Q: The target is the glucose-inducible SAM-dependent methyltransferase Rrg1 from leotiomyceta, or possibly one domain of it: MVVDCMTRSFQVPRGSDVPLEIKIAEPALRAQGLSLTTWTSSFVLASLLHKLPVEFPPSSSPIQVLELGAGTGLVGLTAAALWNVPVVLTDLAPIVPGLAGNVKLNDSLVKDRVRCGSLDWAAPHNLTLQTGETYSADTSKAWLILAADTVYSEEHPELLSKAILRWLDRGSSSRVILTYPLRVAYLDQIRQLWELLEAGGLEAIQEGREQASADDWDDEGLCEWSVWAWKRIQENGE

The starting binder is this nanobody: QVQLQESGGGLVQAGGSLRLSCAASGNISLLRFMGWYRQAPGKEREFVAAIFYEGDTLYADSVKGRFTISRDNAKNTVYLQMNSLKPEDTAVYYCASIKRDYWGQGTQVTVSS

The predicted pose of the binder on its target:
Amino acid sequence: MVVDCMTRSFQVPRGSDVPLEIKIAEPALRAQGLSLTTWTSSFVLASLLHKLPVEFPPSSSPIQVLELGAGTGLVGLTAAALWNVPVVLTDLAPIVPGLAGNVKLNDSLVKDRVRCGSLDWAAPHNLTLQTGETYSADTSKAWLILAADTVYSEEHPELLSKAILRWLDRGSSSRVILTYPLRVAYLDQIRQLWELLEAGGLEAIQEGREQASADDWDDEGLCEWSVWAWKRIQENGE
Amino acid sequence: QVQLQESGGGLVQAGGSLRLSCAASGNISLLRFMGWYRQAPGKEREFVAAIFYEGDTLYADSVKGRFTISRDNAKNTVYLQMNSLKPEDTAVYYCASIKRDYWGQGTQVTVSS
Repeated sequence: MVVDCMTRSFQVPRGSDVPLEIKIAEPALRAQGLSLTTWTSSFVLASLLHKLPVEFPPSSSPIQVLELGAGTGLVGLTAAALWNVPVVLTDLAPIVPGLAGNVKLNDSLVKDRVRCGSLDWAAPHNLTLQTGETYSADTSKAWLILAADTVYSEEHPELLSKAILRWLDRGSSSRVILTYPLRVAYLDQIRQLWELLEAGGLEAIQEGREQASADDWDDEGLCEWSVWAWKRIQENGE
Repeated sequence: QVQLQESGGGLVQAGGSLRLSCAASGNISLLRFMGWYRQAPGKEREFVAAIFYEGDTLYADSVKGRFTISRDNAKNTVYLQMNSLKPEDTAVYYCASIKRDYWGQGTQVTVSS
């Protein structure tokens, strides 16, 4: 087994304080010939988190923050450090070992607040932690769902929206935060995702754009972020 | 609900210019990401340009450097300045609310050689 252990430090804003330092190793994806792979939209989302007025009411749920498609884990590690809450990072099973390595690299910062596991959006009912422990979307919900750089195929709007709608807690303070690069080729998929989330009962309550790179004139340099909440429930369940 | 009305289409010689307008009314929250698509006969509708309320823009590669999108937020109007027009730009141009399924009726642009 050959592990290509390149470790990067990301300086993530947290307001007027010294930035958070998050350490990321990208060994497995680099060994597979993938690009250097803390994606621009992941850094945009991580850098945004400190600006968001997120509240975590008391809960017996083992999951407060759920990251879908966590990749190297930058966003969810930032959330754990910033908000001091339990975070579960998920991706497909082949990604999870590298993700777990990144959790360990940040142990002094996040301690035991971060766990990781597999969640396949095509079968989104359960997630399986690296320890083998399983949670069901029927009994364990997240107050906050984070997803960065998750809209780049025709399948993703259906798969992602289904996972979001299954795992998001129904509380009025529950949020989904999405980022993705604005690519002309995927504008239809972005529109479909928005339609599916709205049909499922969510509405975008904030949105914005961030220019993440100035290296060239690539559409991937402009990222969109959005914050979603359940539509007002008071007419139906007061 | 949203209503979108295009204007400014017509016949123009190659190398010429046209300016399209799209007047929008209705729920402002649905009008924040607006733009233009076009459809030539026998072809699929294709993206041309878009603009956010805050002024960020996005262009198809085929029109970069020739077309400029702008908006007047006080009038809820989006403009497409089309310069250096080519016969390949001939199409019906549709104004749209990009992340929503709201469309204008279209305006014909014909570029003669």

Where does it sit?

A: On a mixed hydrophobic and charged surface. The target's helices supply Leu187, Asp188, Arg191, Trp194, Glu195 and Glu198, its strands Ala204, Glu207, Arg209, Leu222 and Glu224, and its loops Leu182 and Val184. Numbering is sequential along each chain, with no antibody scheme. Every structure and outcome here is predicted, and none is measured.

Q: Each design makes one swap in the parent, the best binder so far. What happens with tryptophan in place of Glu54, in CDR2?

A: Glu54 forms a salt bridge with target Arg209. The design underperforms the parent by a wide margin in silico. No reliable binding pose emerges, so the lost charge pair and the added bulk are both possible causes.

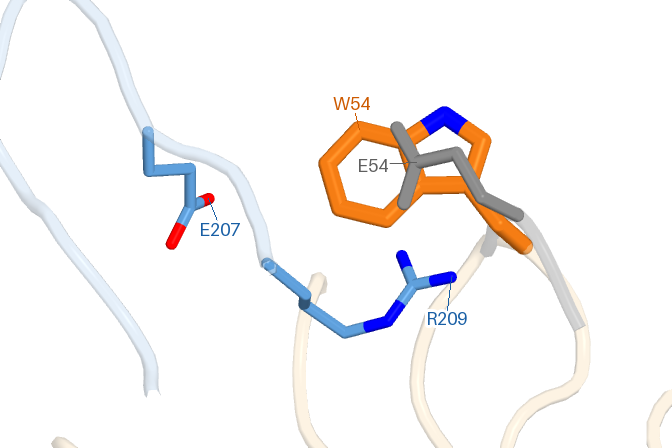
Tryptophan (orange) in place of Glu54 (gray), with target Glu207 and Arg209 in blue. In every panel, a dashed line is a polar contact in that particular model; the text counts only contacts that most of the models share.

Q: And glutamate in place of Phe52, in the same loop?

A: The ring lies against target Leu182, Arg209 and Glu224. In silico, this swap underperforms badly. Glu52 packs against Arg209 and forms a salt bridge with it, but gives up the other two contacts. Binder Arg32 loses its bridge to target Glu207, and binder Phe33 shifts from target Leu187 to Leu182. The new charge pair apparently cannot replace the ring, even with some added CDR3 contacts.

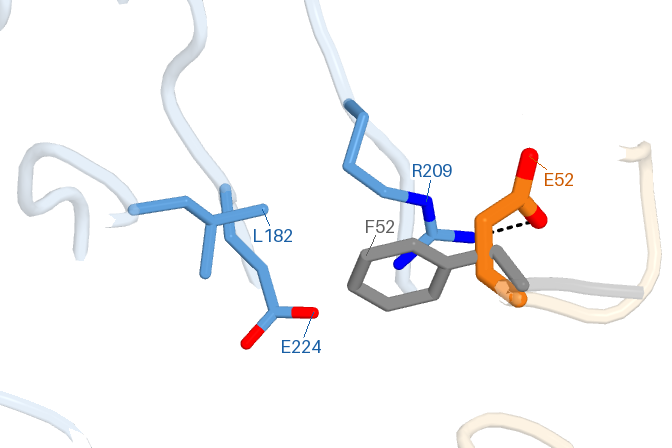
Glutamate in place of Phe52, with target Leu182, Arg209 and Glu224.

Q: What about isoleucine in place of Thr57?

A: This CDR2 threonine only grazes target Leu222. The design comes out about level in silico, so the parent stays. Ile57 finds no lasting contact, which probably leaves its extra hydrophobic surface unused.

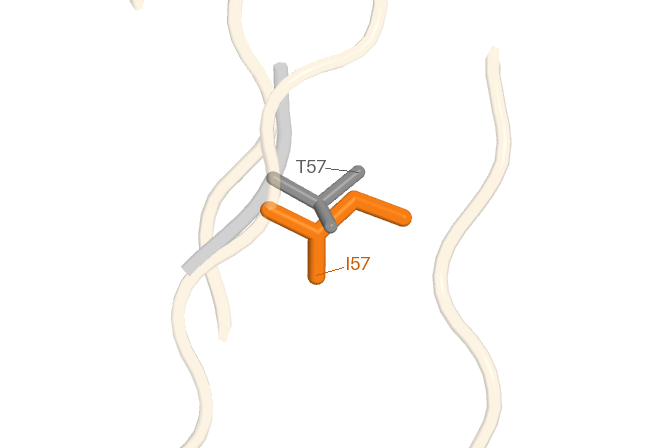
Isoleucine in place of Thr57, with no target residue near enough to show.

Q: In CDR1, how does leucine in place of Phe33 fare?

A: Phe33 rests on target Leu187. With leucine, the design greatly underperforms in silico and cannot be placed on the target with confidence. Hydrophobic character alone seems insufficient here.

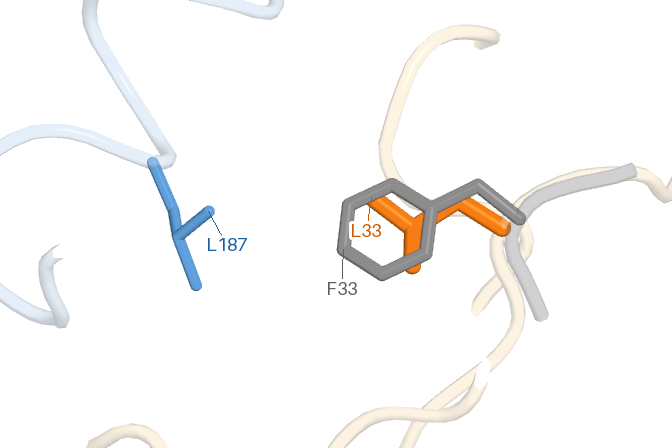
Leucine in place of Phe33, with target Leu187.

Q: What does isoleucine in place of Phe52 do?

A: It removes the ring that spans target Leu182, Arg209 and Glu224, and the design underperforms in silico. Ile52 reaches only Arg209. Binder Phe33 picks up target Leu182 and CDR3 gains contacts, but these seem not to make up for the smaller side chain.

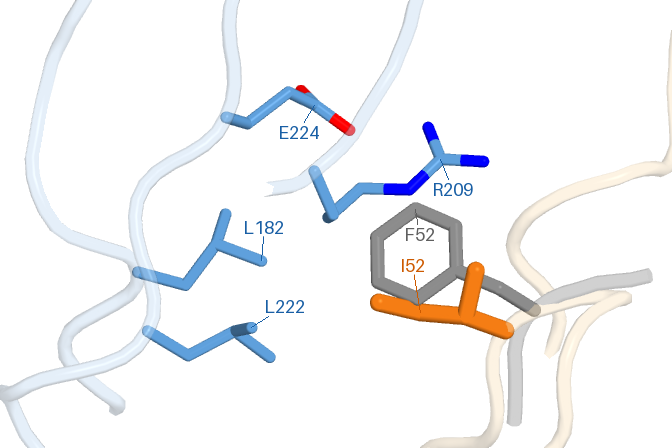
Isoleucine in place of Phe52, with target Leu182, Arg209, Leu222 and Glu224.

Q: And isoleucine in place of Phe33?

A: The contact at stake is again with target Leu187. The parent far outperforms this design in silico. As with leucine, there is no trustworthy pose to inspect, but the pair suggests that the position needs the size or flatness of a ring.

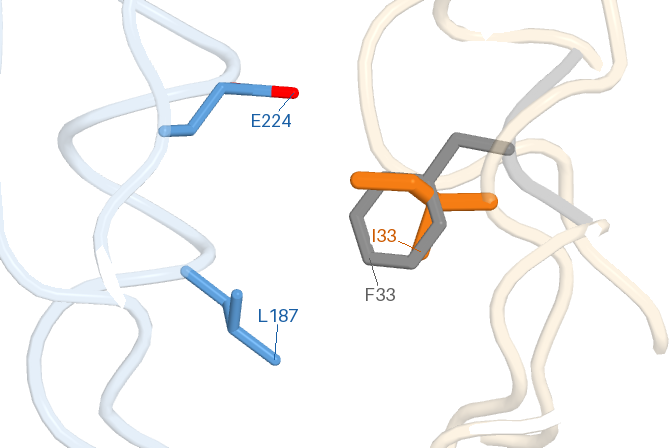
Isoleucine in place of Phe33, with target Leu187 and Glu224.

Q: In CDR3, what comes of phenylalanine in place of Ile98?

A: Ile98 just brushes target Arg191. The swap underperforms in silico. Phe98 gains packing against target Leu187 and a backbone hydrogen bond to Arg191, while binder Phe52 loses target Glu224 and binder Lys99 loses target Ile190. The larger side chain may make its contacts at its neighbors' expense.

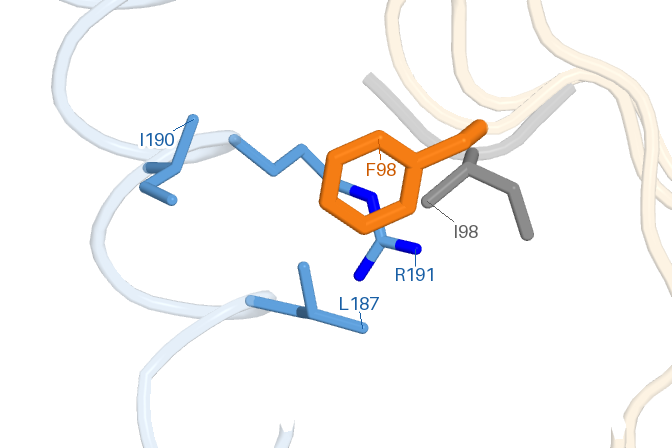
Phenylalanine in place of Ile98, with target Leu187, Ile190 and Arg191.

Q: How about histidine in place of Glu54?

A: That replaces the acid paired with target Arg209. In silico the design underperforms severely, and its pose is uncertain. With two different rings faring alike, the likeliest reading is that the negative charge matters.

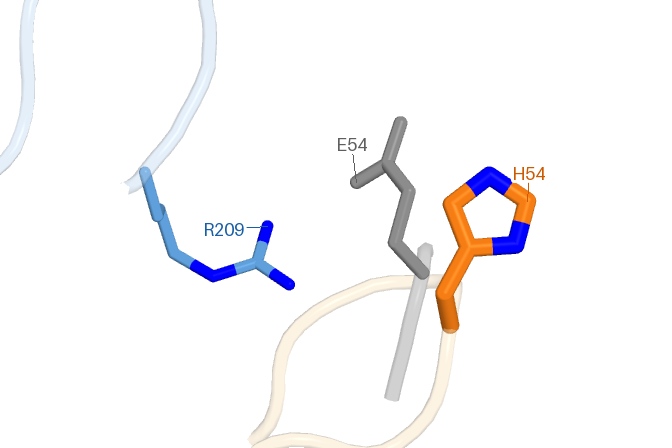
Histidine in place of Glu54, with target Arg209.

Q: And asparagine in place of Thr57?

A: Thr57 has only its glancing contact with target Leu222. The result roughly matches the parent in silico, and the swap is not kept. Like isoleucine, asparagine makes no stable contact, so this position appears peripheral.

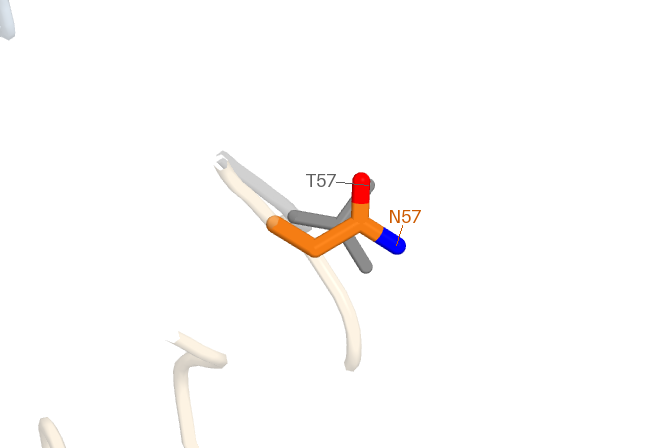
Asparagine in place of Thr57, with no target residue close enough to draw.

Q: What happens with histidine in place of Lys99?

A: This CDR3 lysine lies against target Ile190, Trp194 and Glu224. It forms salt bridges with Glu207 and Glu224, but also sits near the target's positive Arg209. The design outperforms the parent in silico and becomes the new parent.

His99 keeps the packing with Trp194 and Glu224 and hydrogen-bonds to Glu224. Binder Tyr37 gains a hydrogen bond to target Asp188, and binder Ser97 and Asp101 gain backbone hydrogen bonds to target Arg191 and Glu195, respectively. A compact, mostly neutral ring may seat the loop better while easing the repulsion from Arg209.

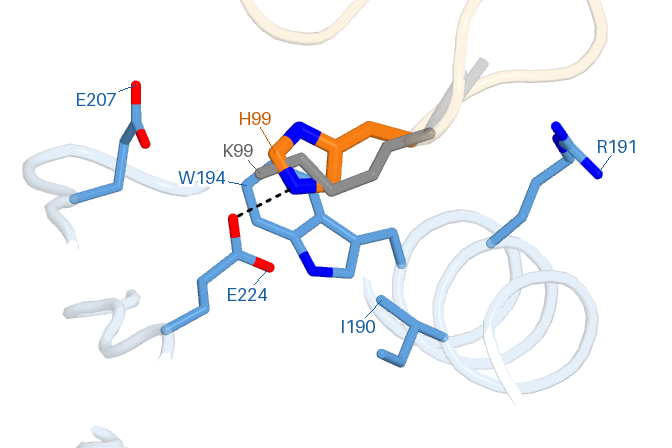
Histidine in place of Lys99, with target Ile190, Arg191, Trp194, Glu207 and Glu224.

Q: With His99 carried forward, what about glycine in place of Ser97?

A: Ser97 makes that backbone hydrogen bond to target Arg191. Performance in silico is essentially unchanged, and serine stays. Glycine makes the same bond, which presumably needs no side chain. The bond from binder Tyr37 to target Asp188 and the contact of binder Ile98 with target Leu187 disappear at no evident cost.

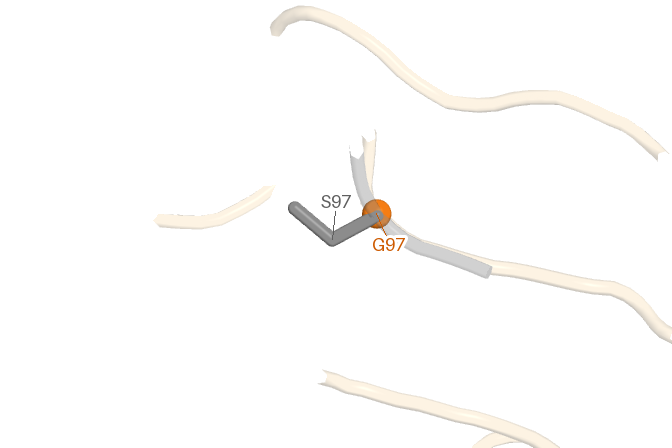
Glycine in place of Ser97, with no target residue within drawing range.

Q: And leucine in place of Arg32, in CDR1?

A: Arg32 forms a salt bridge with target Glu207, though it lies near the like-charged target Arg209. This design underperforms in silico. Leu32 still touches Glu207 but cannot pair with its charge, and binder Tyr37 loses its bond to target Asp188. The bridge seems worth more than relief from the repulsion.

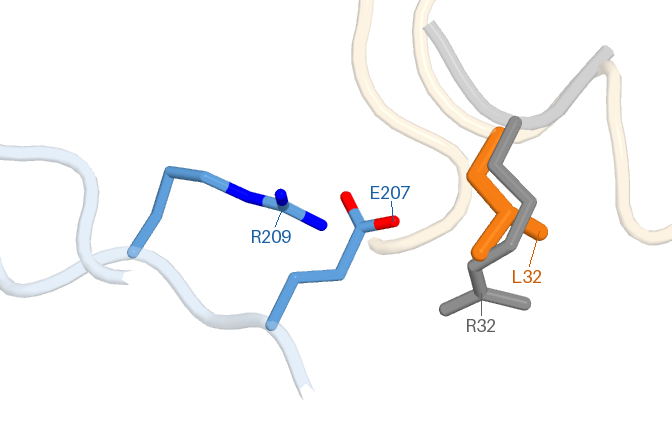
Leucine in place of Arg32, with target Glu207 and Arg209.

Q: What does threonine in place of Arg100 do?

A: Arg100, in CDR3, has a salt bridge to target Glu198 and a backbone hydrogen bond to target Arg191. The design runs about even with the parent in silico and is not adopted. Thr100 keeps the backbone bond, while binder Arg32 and Leu58 add packing with target Glu207 and Leu182, respectively. This bridge looks dispensable, or at least easily offset.

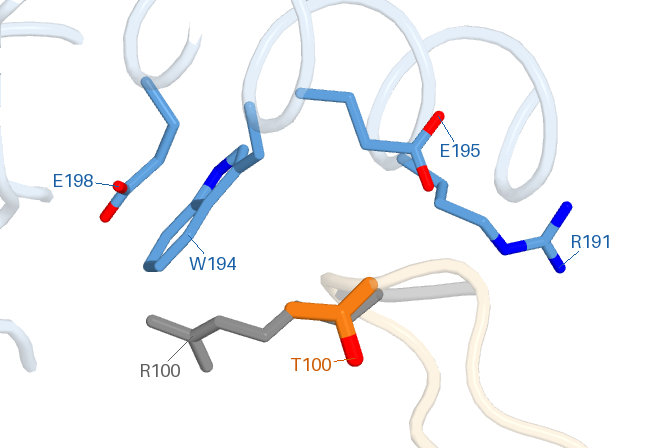
Threonine in place of Arg100, with target Arg191, Trp194, Glu195 and Glu198.

Q: How does methionine in place of Phe52 fare?

A: In this parent, the ring contacts target Leu182 and Arg209. Methionine underperforms it in silico. Met52 holds only Arg209, and binder Tyr37 loses its bond to target Asp188. Like glutamate and isoleucine, methionine misses Leu182, suggesting that it takes a broad ring to cover both residues.

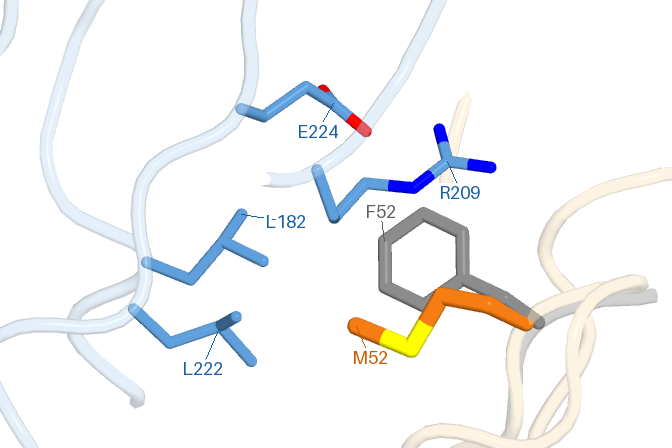
Methionine in place of Phe52, with target Leu182, Arg209, Leu222 and Glu224.

Q: What about glutamine in place of His99?

A: His99 sits against target Trp194 and Glu224 and hydrogen-bonds to the latter. In silico, the design underperforms by a large margin. Gln99 still touches Trp194 and hydrogen-bonds to target Glu207 and Glu224. However, it no longer packs against Glu224, and binder Asp101 loses its backbone bond to target Glu195. Since glutamine is also neutral, histidine's advantage probably depends on its ring shape as well as any relief of charge.

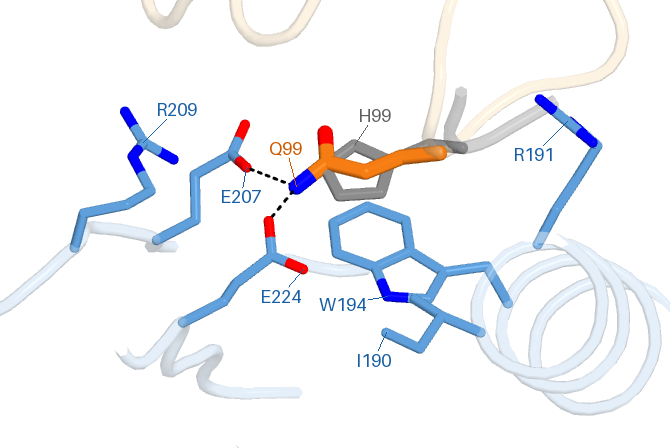
Glutamine in place of His99, with target residues including Trp194, Glu207, Arg209 and Glu224.

Q: And tyrosine in place of Arg100?

A: The arginine pairs with target Glu198 and has its backbone bond to target Arg191. This swap outperforms the parent in silico and is kept. Tyr100 retains the backbone bond and lies against target Trp194 and Glu198. Binder Arg32, Asp101 and Trp103 add packing with target Glu207, Glu195 and Arg191, respectively, and Asp101 no longer has its charge close to that of Glu195. Because threonine makes little difference here, the gain probably comes from adding the ring rather than removing the arginine.

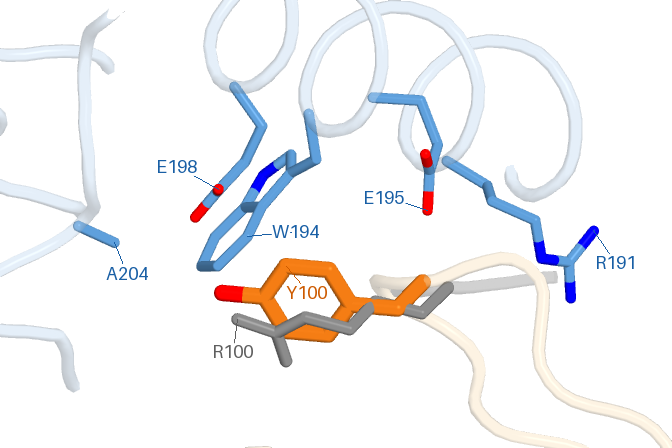
Tyrosine in place of Arg100, with target Arg191, Trp194, Glu195, Glu198 and Ala204.

Q: Which design is best overall?

A: The one with histidine in place of Lys99 and tyrosine in place of Arg100. It far outperforms the starting nanobody in silico, and its interface is predicted with confidence. Its sequence is: QVQLQESGGGLVQAGGSLRLSCAASGNISLLRFMGWYRQAPGKEREFVAAIFYEGDTLYADSVKGRFTISRDNAKNTVYLQMNSLKPEDTAVYYCASIHYDYWGQGTQVTVSS

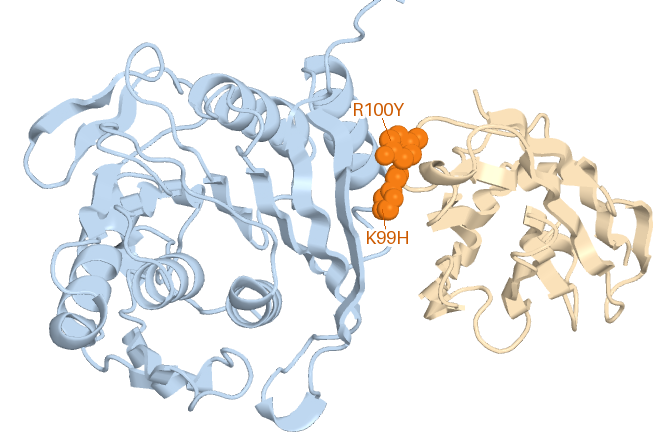
The final complex, with the target pale blue, the binder pale orange, and binder His99 and Tyr100 as orange spheres.

Q: So what does this target want from a binder?

A: The predictions favor rings in CDR3 against target Trp194, with histidine at 99 also reaching target Glu224 and tyrosine at 100 reaching target Glu198. Backbone hydrogen bonds tie that loop to target Arg191 and Glu195. They also favor phenylalanine at binder positions 33 and 52, both beside target Leu182 in the final model, and two charge pairs: binder Glu54 with target Arg209, and binder Arg32 with target Glu207. Binder Phe47 and Leu58 cover target Val184 and Leu187, though no swap tests them.

Binder positions 57 and 97 tolerate the swaps tried, without benefit. The predictions go against non-aromatic replacements at 33 or 52, giving up either charge pair, phenylalanine at 98 and glutamine at 99.